Client: The target is a response regulator transcription factor from Noviherbaspirillum: MQSDSDIKRVLIVEDHALVAFALQQLIHRMDRGIVTTTCDCASSAMTAIESDVAWHRVFLAPDIPGADGLSLARRFCLLGLADRCVLLARSGNPSWIHEARISGMLGYLLCTAPLADFTSDLHAVIEGRPVFAAPDVRPAPIRLTPRQEEILLLLREGVASKQIAARLHISEGTVNNHVATLIRLFGASNRAQAVSKAVALGYLQWRSY

The starting minibinder is: MKREDRSIALNAFYFIIEVYKKNPDELTEEDFEKLVKLFREYLKKQGEDYSEKEVKKMIKNLLKEKQ

A model of the two together, with the target as the first chain:
């Protein structure tokens, strides 16, 4: 019989119960000796990480109750767990994939992948082999000037060109020229669509830090 | 936001179904009952209030489908 110190323990931090259950089932089928623990919020995850348990792997969903984006993953990396951490994400967010890589995380898996691909990738990370999903395809990075960034933020807030001009101490004509440039840079048909595309591509601030 | 999360949970449900269609003898009664409970809770959050019996029937039918 294995001692408690020899048992592989895996933490699953995921607030979607069906996703957590599916992952438990897949892991148990790969290795019946693995003991899984699930947490559905940041506070219970921190309690588990702060315990005496030596986690073999930690699977983390972004955006769980008590933690936005990668904030919980960043805390686990600061605690020295990066090489055991695997993100479970719904999409290939390029900035999240980049951050996971440079932080030394073990992997970034897509919950939306076909079962066979996900199972193969899961097996690899359980064994300690790094796996990172490819980023979602997007156009080349758009370069924005500081002024264009300011205007883009005010457009997201619904501020009219006249009020933007007043706030930034420039002419309304100058604001309209910047808006036209932003529409062109994002390949949009109008200012609302430019804002929408800028959010989708990560040019507008999320509360992700 | 909740609506986008709907597809993640549903995809996970079909992962479980796909696994146990290939390996039906590996589905314990305990895991089956947990799957029924979790899927019923998922459906209720989507505004669909099925009885436990109805959800069991849905899952049994899915496990028997040829796909």
């Amino acid at each position: 019989m294995q001692s408690d110190s020899d048992i592989k323990r895996v933490l699953i931090v995921e607030d979607h119960a069906l996703v957590a259950f599916a992952l438990q089932q897949l892991i148990h089928r790969m290795d019946r000796g693995i003991v899984t623990t699930t947490c559905d919020c940041a506070s219970s995850a921190m309690t588990a990480i702060e315990s005496d348990v030596a986690w073999h792997r930690v699977f983390l969903a972004p955006d769980i109750p008590g933690a936005d984006g990668l904030s919980l993953a960043r805390r686990f990396c600061l605690l020295g767990l990066a090489d055991r951490c695997v993100l479970l994400a719904r999409s290939g967010n390029p900035s999240w994939i980049h951050e996971a890589r440079i932080s030394g995380m073990l992997g970034y898996l897509l919950c939306t992948a076909p079962l066979a691909d996900f199972t193969s990738d899961l097996h690899a990370v359980i064994e300690g082999r790094p796996v990172f999903a490819a980023p979602d395809v997007r156009p080349a990075p758009i370069r924005l000037t500081p002024r264009q960034e300011e205007i883009l933020l005010l457009l997201r807030e619904g501020v009219a060109s006249k009020q933007i001009a007043a706030r930034l101490h420039i002419s309304e004509g100058t604001v309209n020229n910047h808006v036209a440039t932003l529409i062109r840079l994002f390949g949009a048909s109008n200012r609302a669509q430019a804002v929408s595309k800028a959010v989708a591509l990560g040019y507008l601030q999320w509360r992700s830090y | 936001m909740k609506r986008e999360d709907r597809s993640i949970a549903l995809n996970a449900f079909y992962f479980i179904i796909e696994v146990y269609k290939k390996n039906p003898d590996e589905l314990t009664e305990e895991d089956f009952e947990k799957l029924v409970k979790l899927f019923r809770e998922y459906l209720k959050k989507q505004g669909e209030d099925y009885s436990e019996k109805e959800v069991k029937k849905m899952i049994k039918n899915l496990l028997k489908e040829k796909q």

Consultant: All structures and binding effects here are inferred by computation, not measured.

Client: The first trial is I8S+A9Q, in the binder's first helix. Ile8 rests against the target's Val19, Arg90 and Cys111, and Ala9 against its Leu18. What happens?

Consultant: The pair is a predicted gain and becomes the baseline. Ser8 keeps only target Arg90, Gln9 reaches target His16, and binder Asn11 adds contacts with target Thr112 and Ala113. A smaller residue at 8 may let the helix settle better, though neither mutation is isolated.

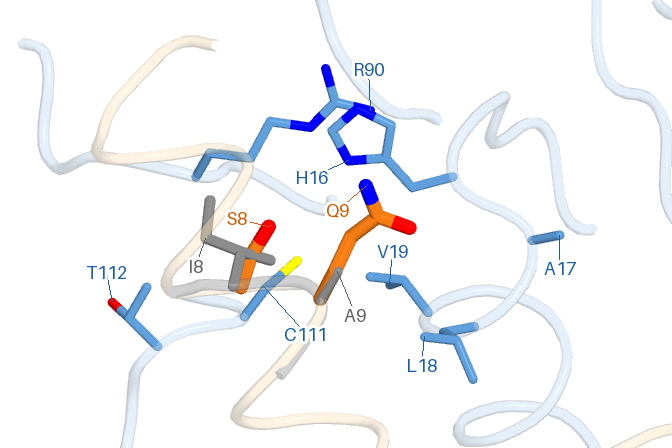
I8S+A9Q near target His16, Leu18 and Arg90, with old side chains gray, new ones orange and target residues blue. Dashes in these pictures mark polar contacts in a single prediction; the text follows the consensus of the predictions, so the two can differ.

Client: What about E4D+A12V+E18R? Binder Glu4 touches target Arg90, Ala12 meets target Leu18 and Val19, and Glu18 meets target Leu115.

Consultant: That is a large predicted loss, so the baseline stays. No reliable pose emerges to explain it, although valine might crowd a space that fits alanine.

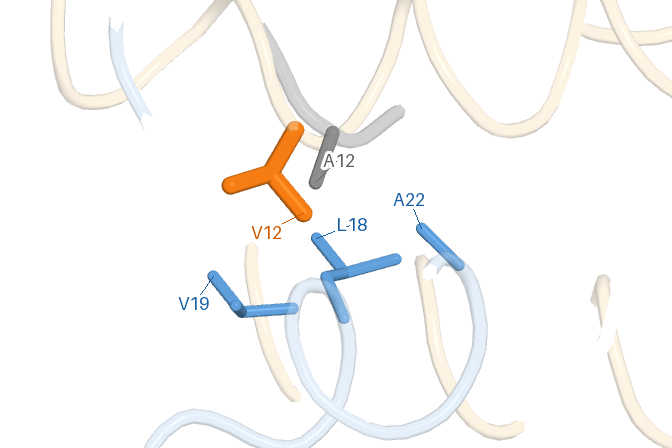
A12V beside target Leu18, Val19 and Ala22.

Client: R3F replaces an arginine that hydrogen-bonds to the backbone of target Leu201.

Consultant: It is predicted to be neutral, and neutral mutations are not carried forward. Phe3 lies against target Ala200 and Gly202, perhaps trading one peripheral contact for another.

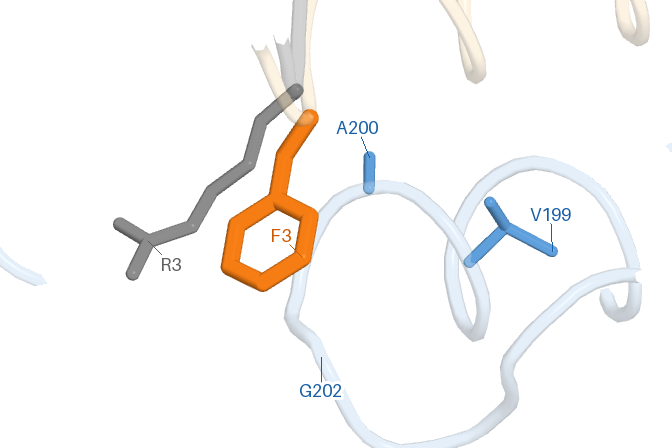
R3F near target Ala200 and Gly202.

Client: And D5K+F13Y+E18K? Binder Asp5 touches target His16 and forms a salt bridge with Arg90, while Phe13 and Glu18 touch target Leu18 and Leu115, respectively.

Consultant: The set is predicted to destabilize the complex severely and is dropped. Its placement is too uncertain to read contacts, but Lys5 could plausibly repel target Arg90.

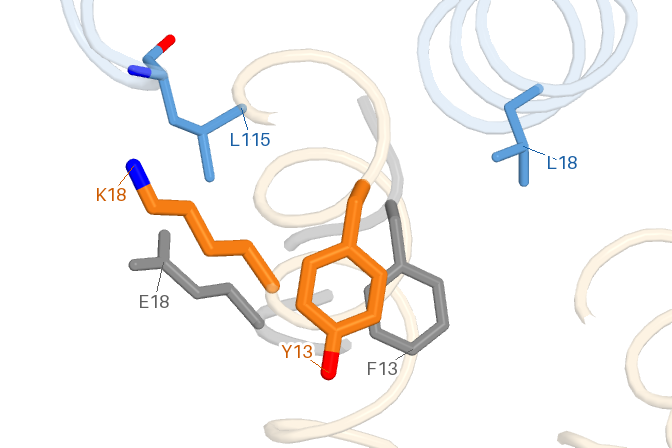
F13Y+E18K with target Leu18 and Leu115.

Client: E4D+E18D+E26K changes glutamates that respectively touch target Arg90, touch Leu115 and pair with Arg29.

Consultant: The predicted effect is negligible. The pose shifts and all three contacts fade, but binder Arg3 gains a salt bridge to target Asp15, and Gln9 a hydrogen bond to target Leu18. These may compensate.

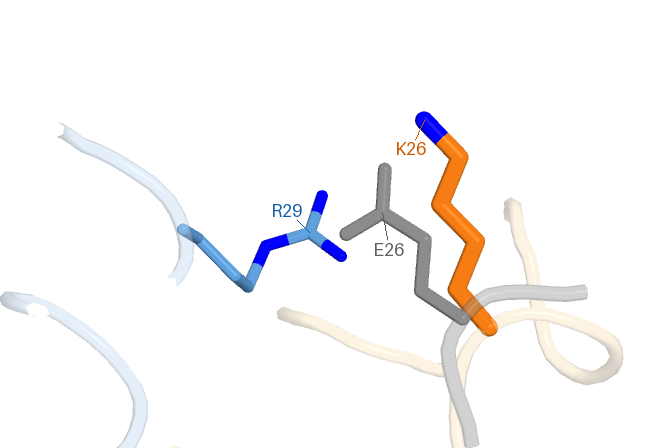
E26K beside target Arg29.

Client: How does Q9D fare, given that binder Gln9 leans on target His16?

Consultant: Predicted binding hardly changes. Aspartate keeps that contact and adds a hydrogen bond to the histidine, possibly offset by the cost of stripping water from a charge.

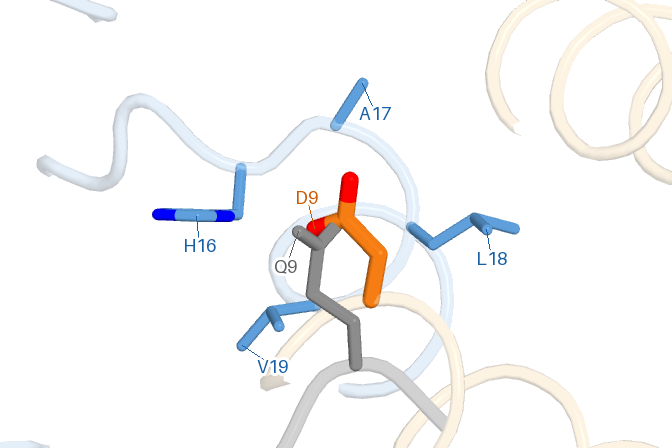
Q9D near target His16 and Leu18.

Client: In the binder's second helix, D31S replaces an aspartate lying against target Phe21.

Consultant: There is no predicted gain or loss. Ser31 only grazes target Phe21 and Gln25, while in a shifted pose binder Ser8 and Gln9 hydrogen-bond to target His16 and Leu18. Removing the charge seems insufficient by itself.

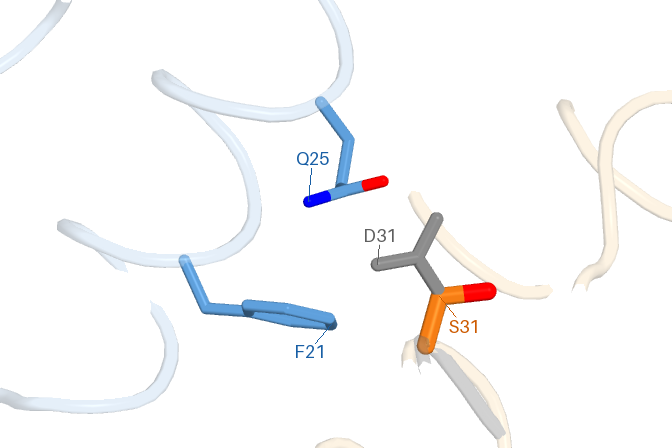
D31S with target Phe21 and Gln25.

Client: Next is E4G+S7Y+L38M. Binder Glu4 contacts target Arg90, Ser7 brushes target Thr112, and Leu38 nestles among target Ala17, Leu18 and Phe21.

Consultant: This variant is predicted to bind more weakly and is set aside. Tyr7 reaches target Thr112, Ser196, Lys197 and Ala200, and Met38 keeps leucine's partners, so contacts explain little. Gly4, now scarcely touching the target, might loosen the helix.

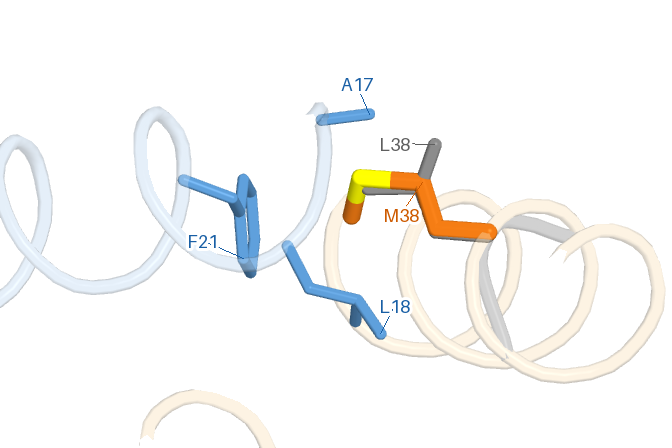
L38M among target Ala17, Leu18 and Phe21.

Client: What of N11R? Binder Asn11 hydrogen-bonds to the target backbone at Cys111 and Ala113, and touches Thr112.

Consultant: It is predicted to be neutral. Arg11 adds a backbone bond to target Thr112, but the pose moves and binder Phe15 loses target Phe118, which may cancel any benefit.

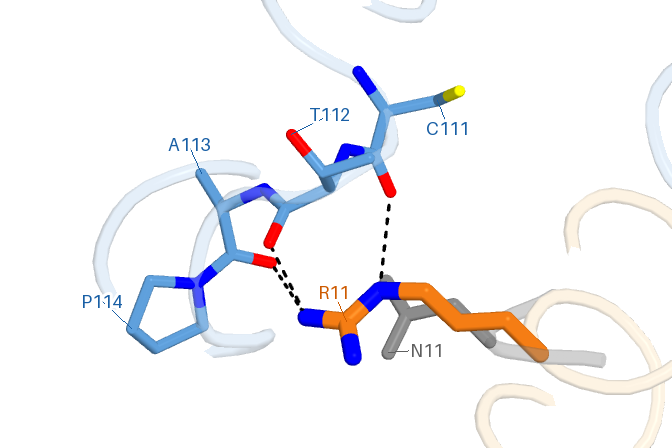
N11R along target Cys111 to Pro114.

Client: In S7Y+S8L+Q9T, the old residues respectively skim target Thr112, touch Arg90 and touch His16.

Consultant: The predicted effect is negative, and the baseline holds. Tyr7 finds no lasting partner, Thr9 hydrogen-bonds to target His16, and Leu8 contacts target His16, Val19, Arg90 and Cys111. Yet binder Asp5, Asn11 and Phe13 lose contacts. Bulk at 8 may prop the helix away, consistent with the earlier isoleucine, though the accompanying mutations could contribute.

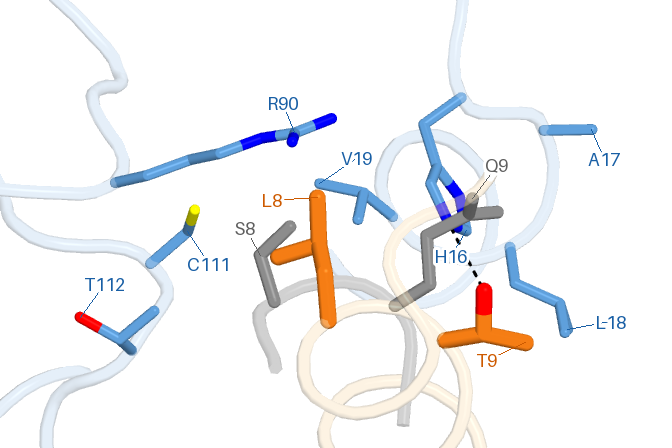
S8L+Q9T near target His16, Val19, Arg90 and Cys111.

Client: D31T again changes the binder aspartate beside target Phe21. What follows?

Consultant: It is predicted to stabilize the complex and joins the baseline. Thr31 stays against the ring as the pose shifts. Since serine makes no difference, threonine's extra methyl group probably matters, offering nonpolar surface to the aromatic side chain.

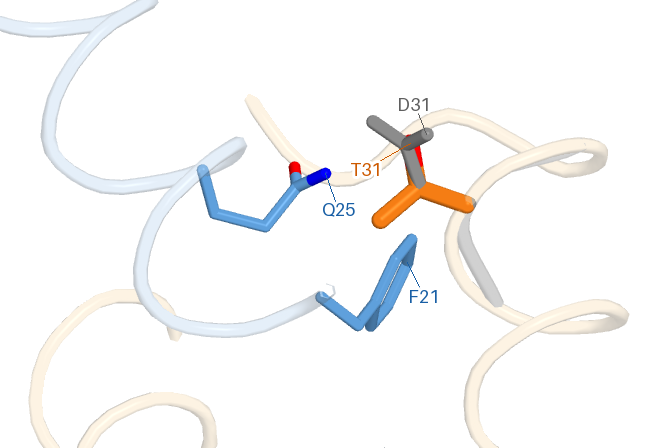
D31T with target Phe21 and Gln25.

Client: Then comes D5E+N11H+F15M. Binder Asp5 touches target His16 and pairs with Arg90. Asn11 hydrogen-bonds to target Cys111, Ala113 and now Arg143, while Phe15 covers target Ala113, Pro114, Leu115 and Phe118.

Consultant: Together they are predicted to be beneficial, giving a new baseline. Glu5 keeps both partners without the salt bridge. His11 bonds to target Arg143 and the backbone of Thr112 and Ala113, and Met15 retains target Leu115 and Phe118. Flexible methionine may fit more easily, but the contacts do not clearly explain the result, and no single mutation can take credit.

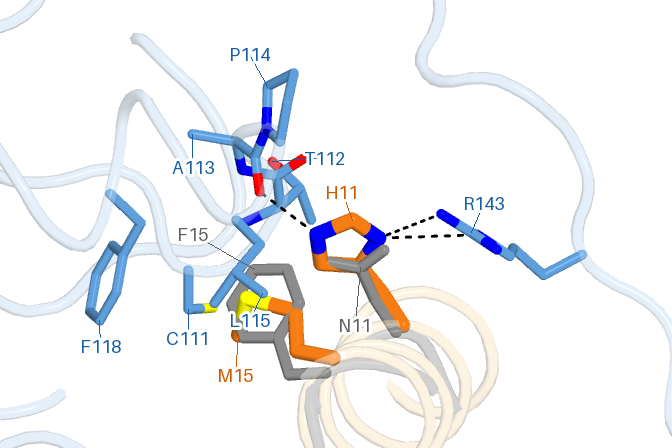
N11H+F15M near target Thr112, Ala113, Leu115, Phe118 and Arg143.

Client: And Y14F+L38I+E48Q? Binder Tyr14 touches target Arg143 and bonds to the Leu144 backbone. Leu38 sits on target Ala17, Leu18 and Phe21, and Glu48 hydrogen-bonds to target Thr145 and Gln148.

Consultant: Predicted binding stays level. Ile38 keeps the same neighbors, but the pose shifts and those hydrogen bonds disappear. Binder Phe14, Phe39 and Leu43 now meet target Trp206, so nonpolar packing may substitute.

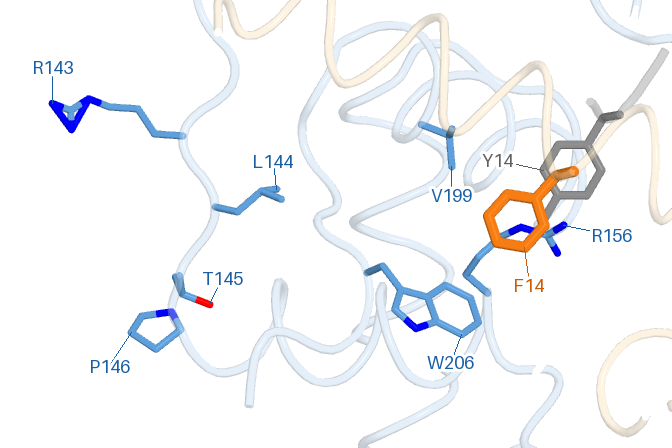
Y14F with target Arg143, Leu144, Arg156 and Trp206.

Client: N23Y replaces a loop asparagine that hydrogen-bonds to target Arg29.

Consultant: The predicted effect is neutral. Tyr23 lies against the arginine while binder Val19 loses touch with it, apparently an even exchange.

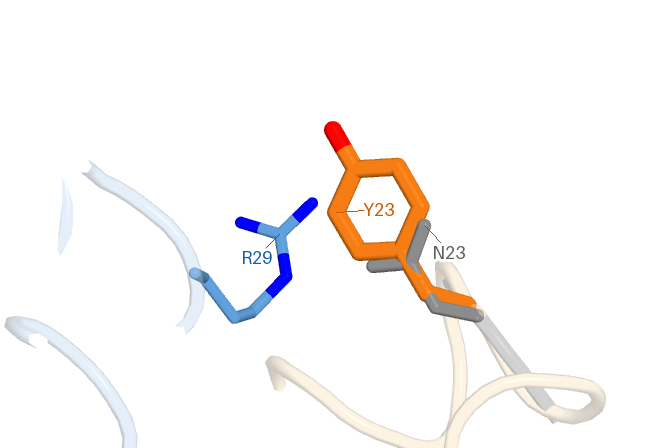
N23Y beside target Arg29.

Client: What about E26D+Q46I? Binder Glu26 forms a salt bridge with target Arg29, and Gln46 has no consistent partner.

Consultant: The variant is predicted to bind about as tightly. Asp26 preserves the bridge and Ile46 merely brushes target Thr145, probably changing too little to matter.

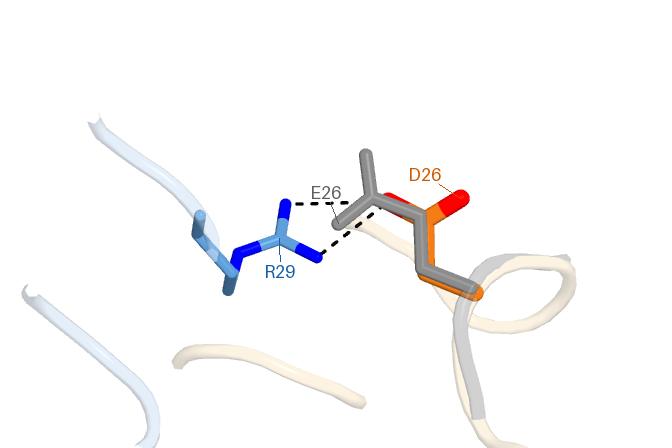
E26D beside target Arg29.

Client: In E4D+E26D+E48L, the glutamates respectively graze target Arg90, pair with Arg29, and hydrogen-bond to Thr145 and Gln148.

Consultant: No appreciable change is predicted. Asp26 keeps the bridge, but Asp4 and Leu48 lack stable contacts, and binder Leu10 leaves target Arg143 to Thr145 as the pose moves. The contacts do not explain why this is tolerated.

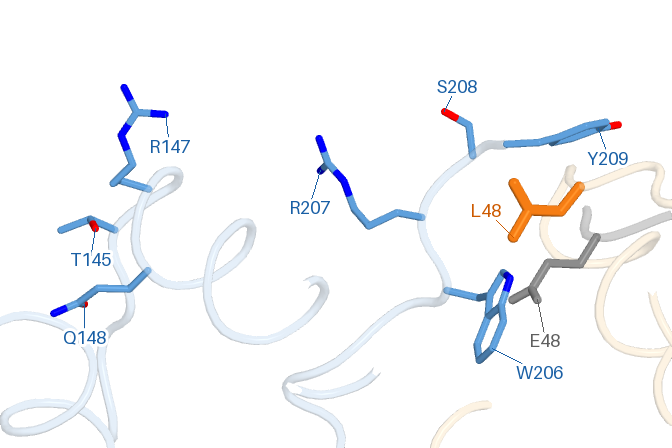
E48L with target Thr145, Gln148 and Trp206.

Client: And R3L? Binder Arg3 now hydrogen-bonds to the backbone of target Leu185.

Consultant: That is predicted to be neutral too. Leu3 rests against the same residue, suggesting, as phenylalanine does, that this position is permissive.

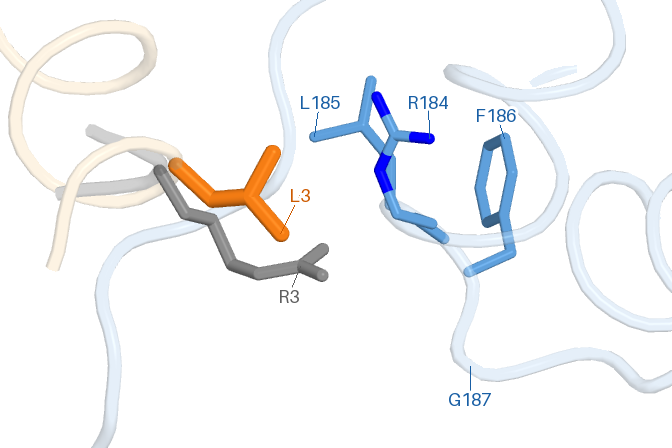
R3L near target Leu185.

Client: Which design comes out best, and what does this target want?

Consultant: The best carries D5E+I8S+A9Q+N11H+F15M+D31T, a large predicted gain over the start, with a confidently modelled interface: MKREERSSQLHAFYMIIEVYKKNPDELTEETFEKLVKLFREYLKKQGEDYSEKEVKKMIKNLLKEKQ

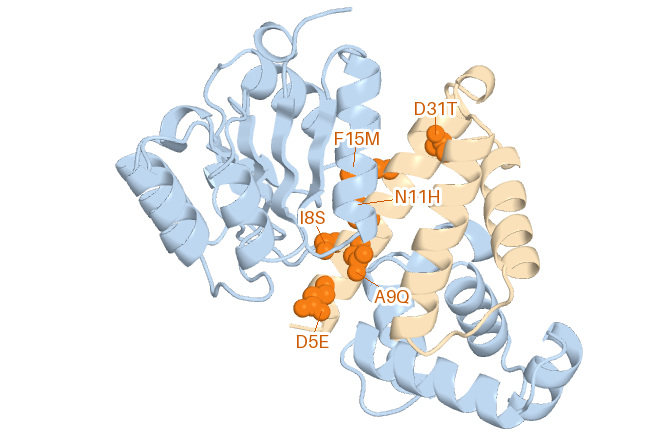
The final complex, with the target pale blue, the binder pale orange and side chains that differ from the start as orange spheres.

Consultant: The predictions favor a nonpolar center, with binder Ala12, Phe13, Ile16, Leu35, Leu38 and Tyr42 covering the target patch of Leu18, Val19, Phe21 and Ala22. Threonine at binder position 31, against target Phe21, is the clearest individual preference.

With support only from combined mutations, they also favor a small residue at binder position 8, hydrogen-bonding side chains at 9 and 11 facing target backbone, an acid at 5 near target Arg90, and methionine at 15 against target Leu115 and Phe118. Binder positions 3, 23, 26 and 48 appear tolerant.

They disfavor the combinations that put bulk at binder position 8, Gly4 with Tyr7 and Met38, and especially a positive charge at 18 alongside Val12 or Lys5. Extra contacts alone do not ensure a predicted gain.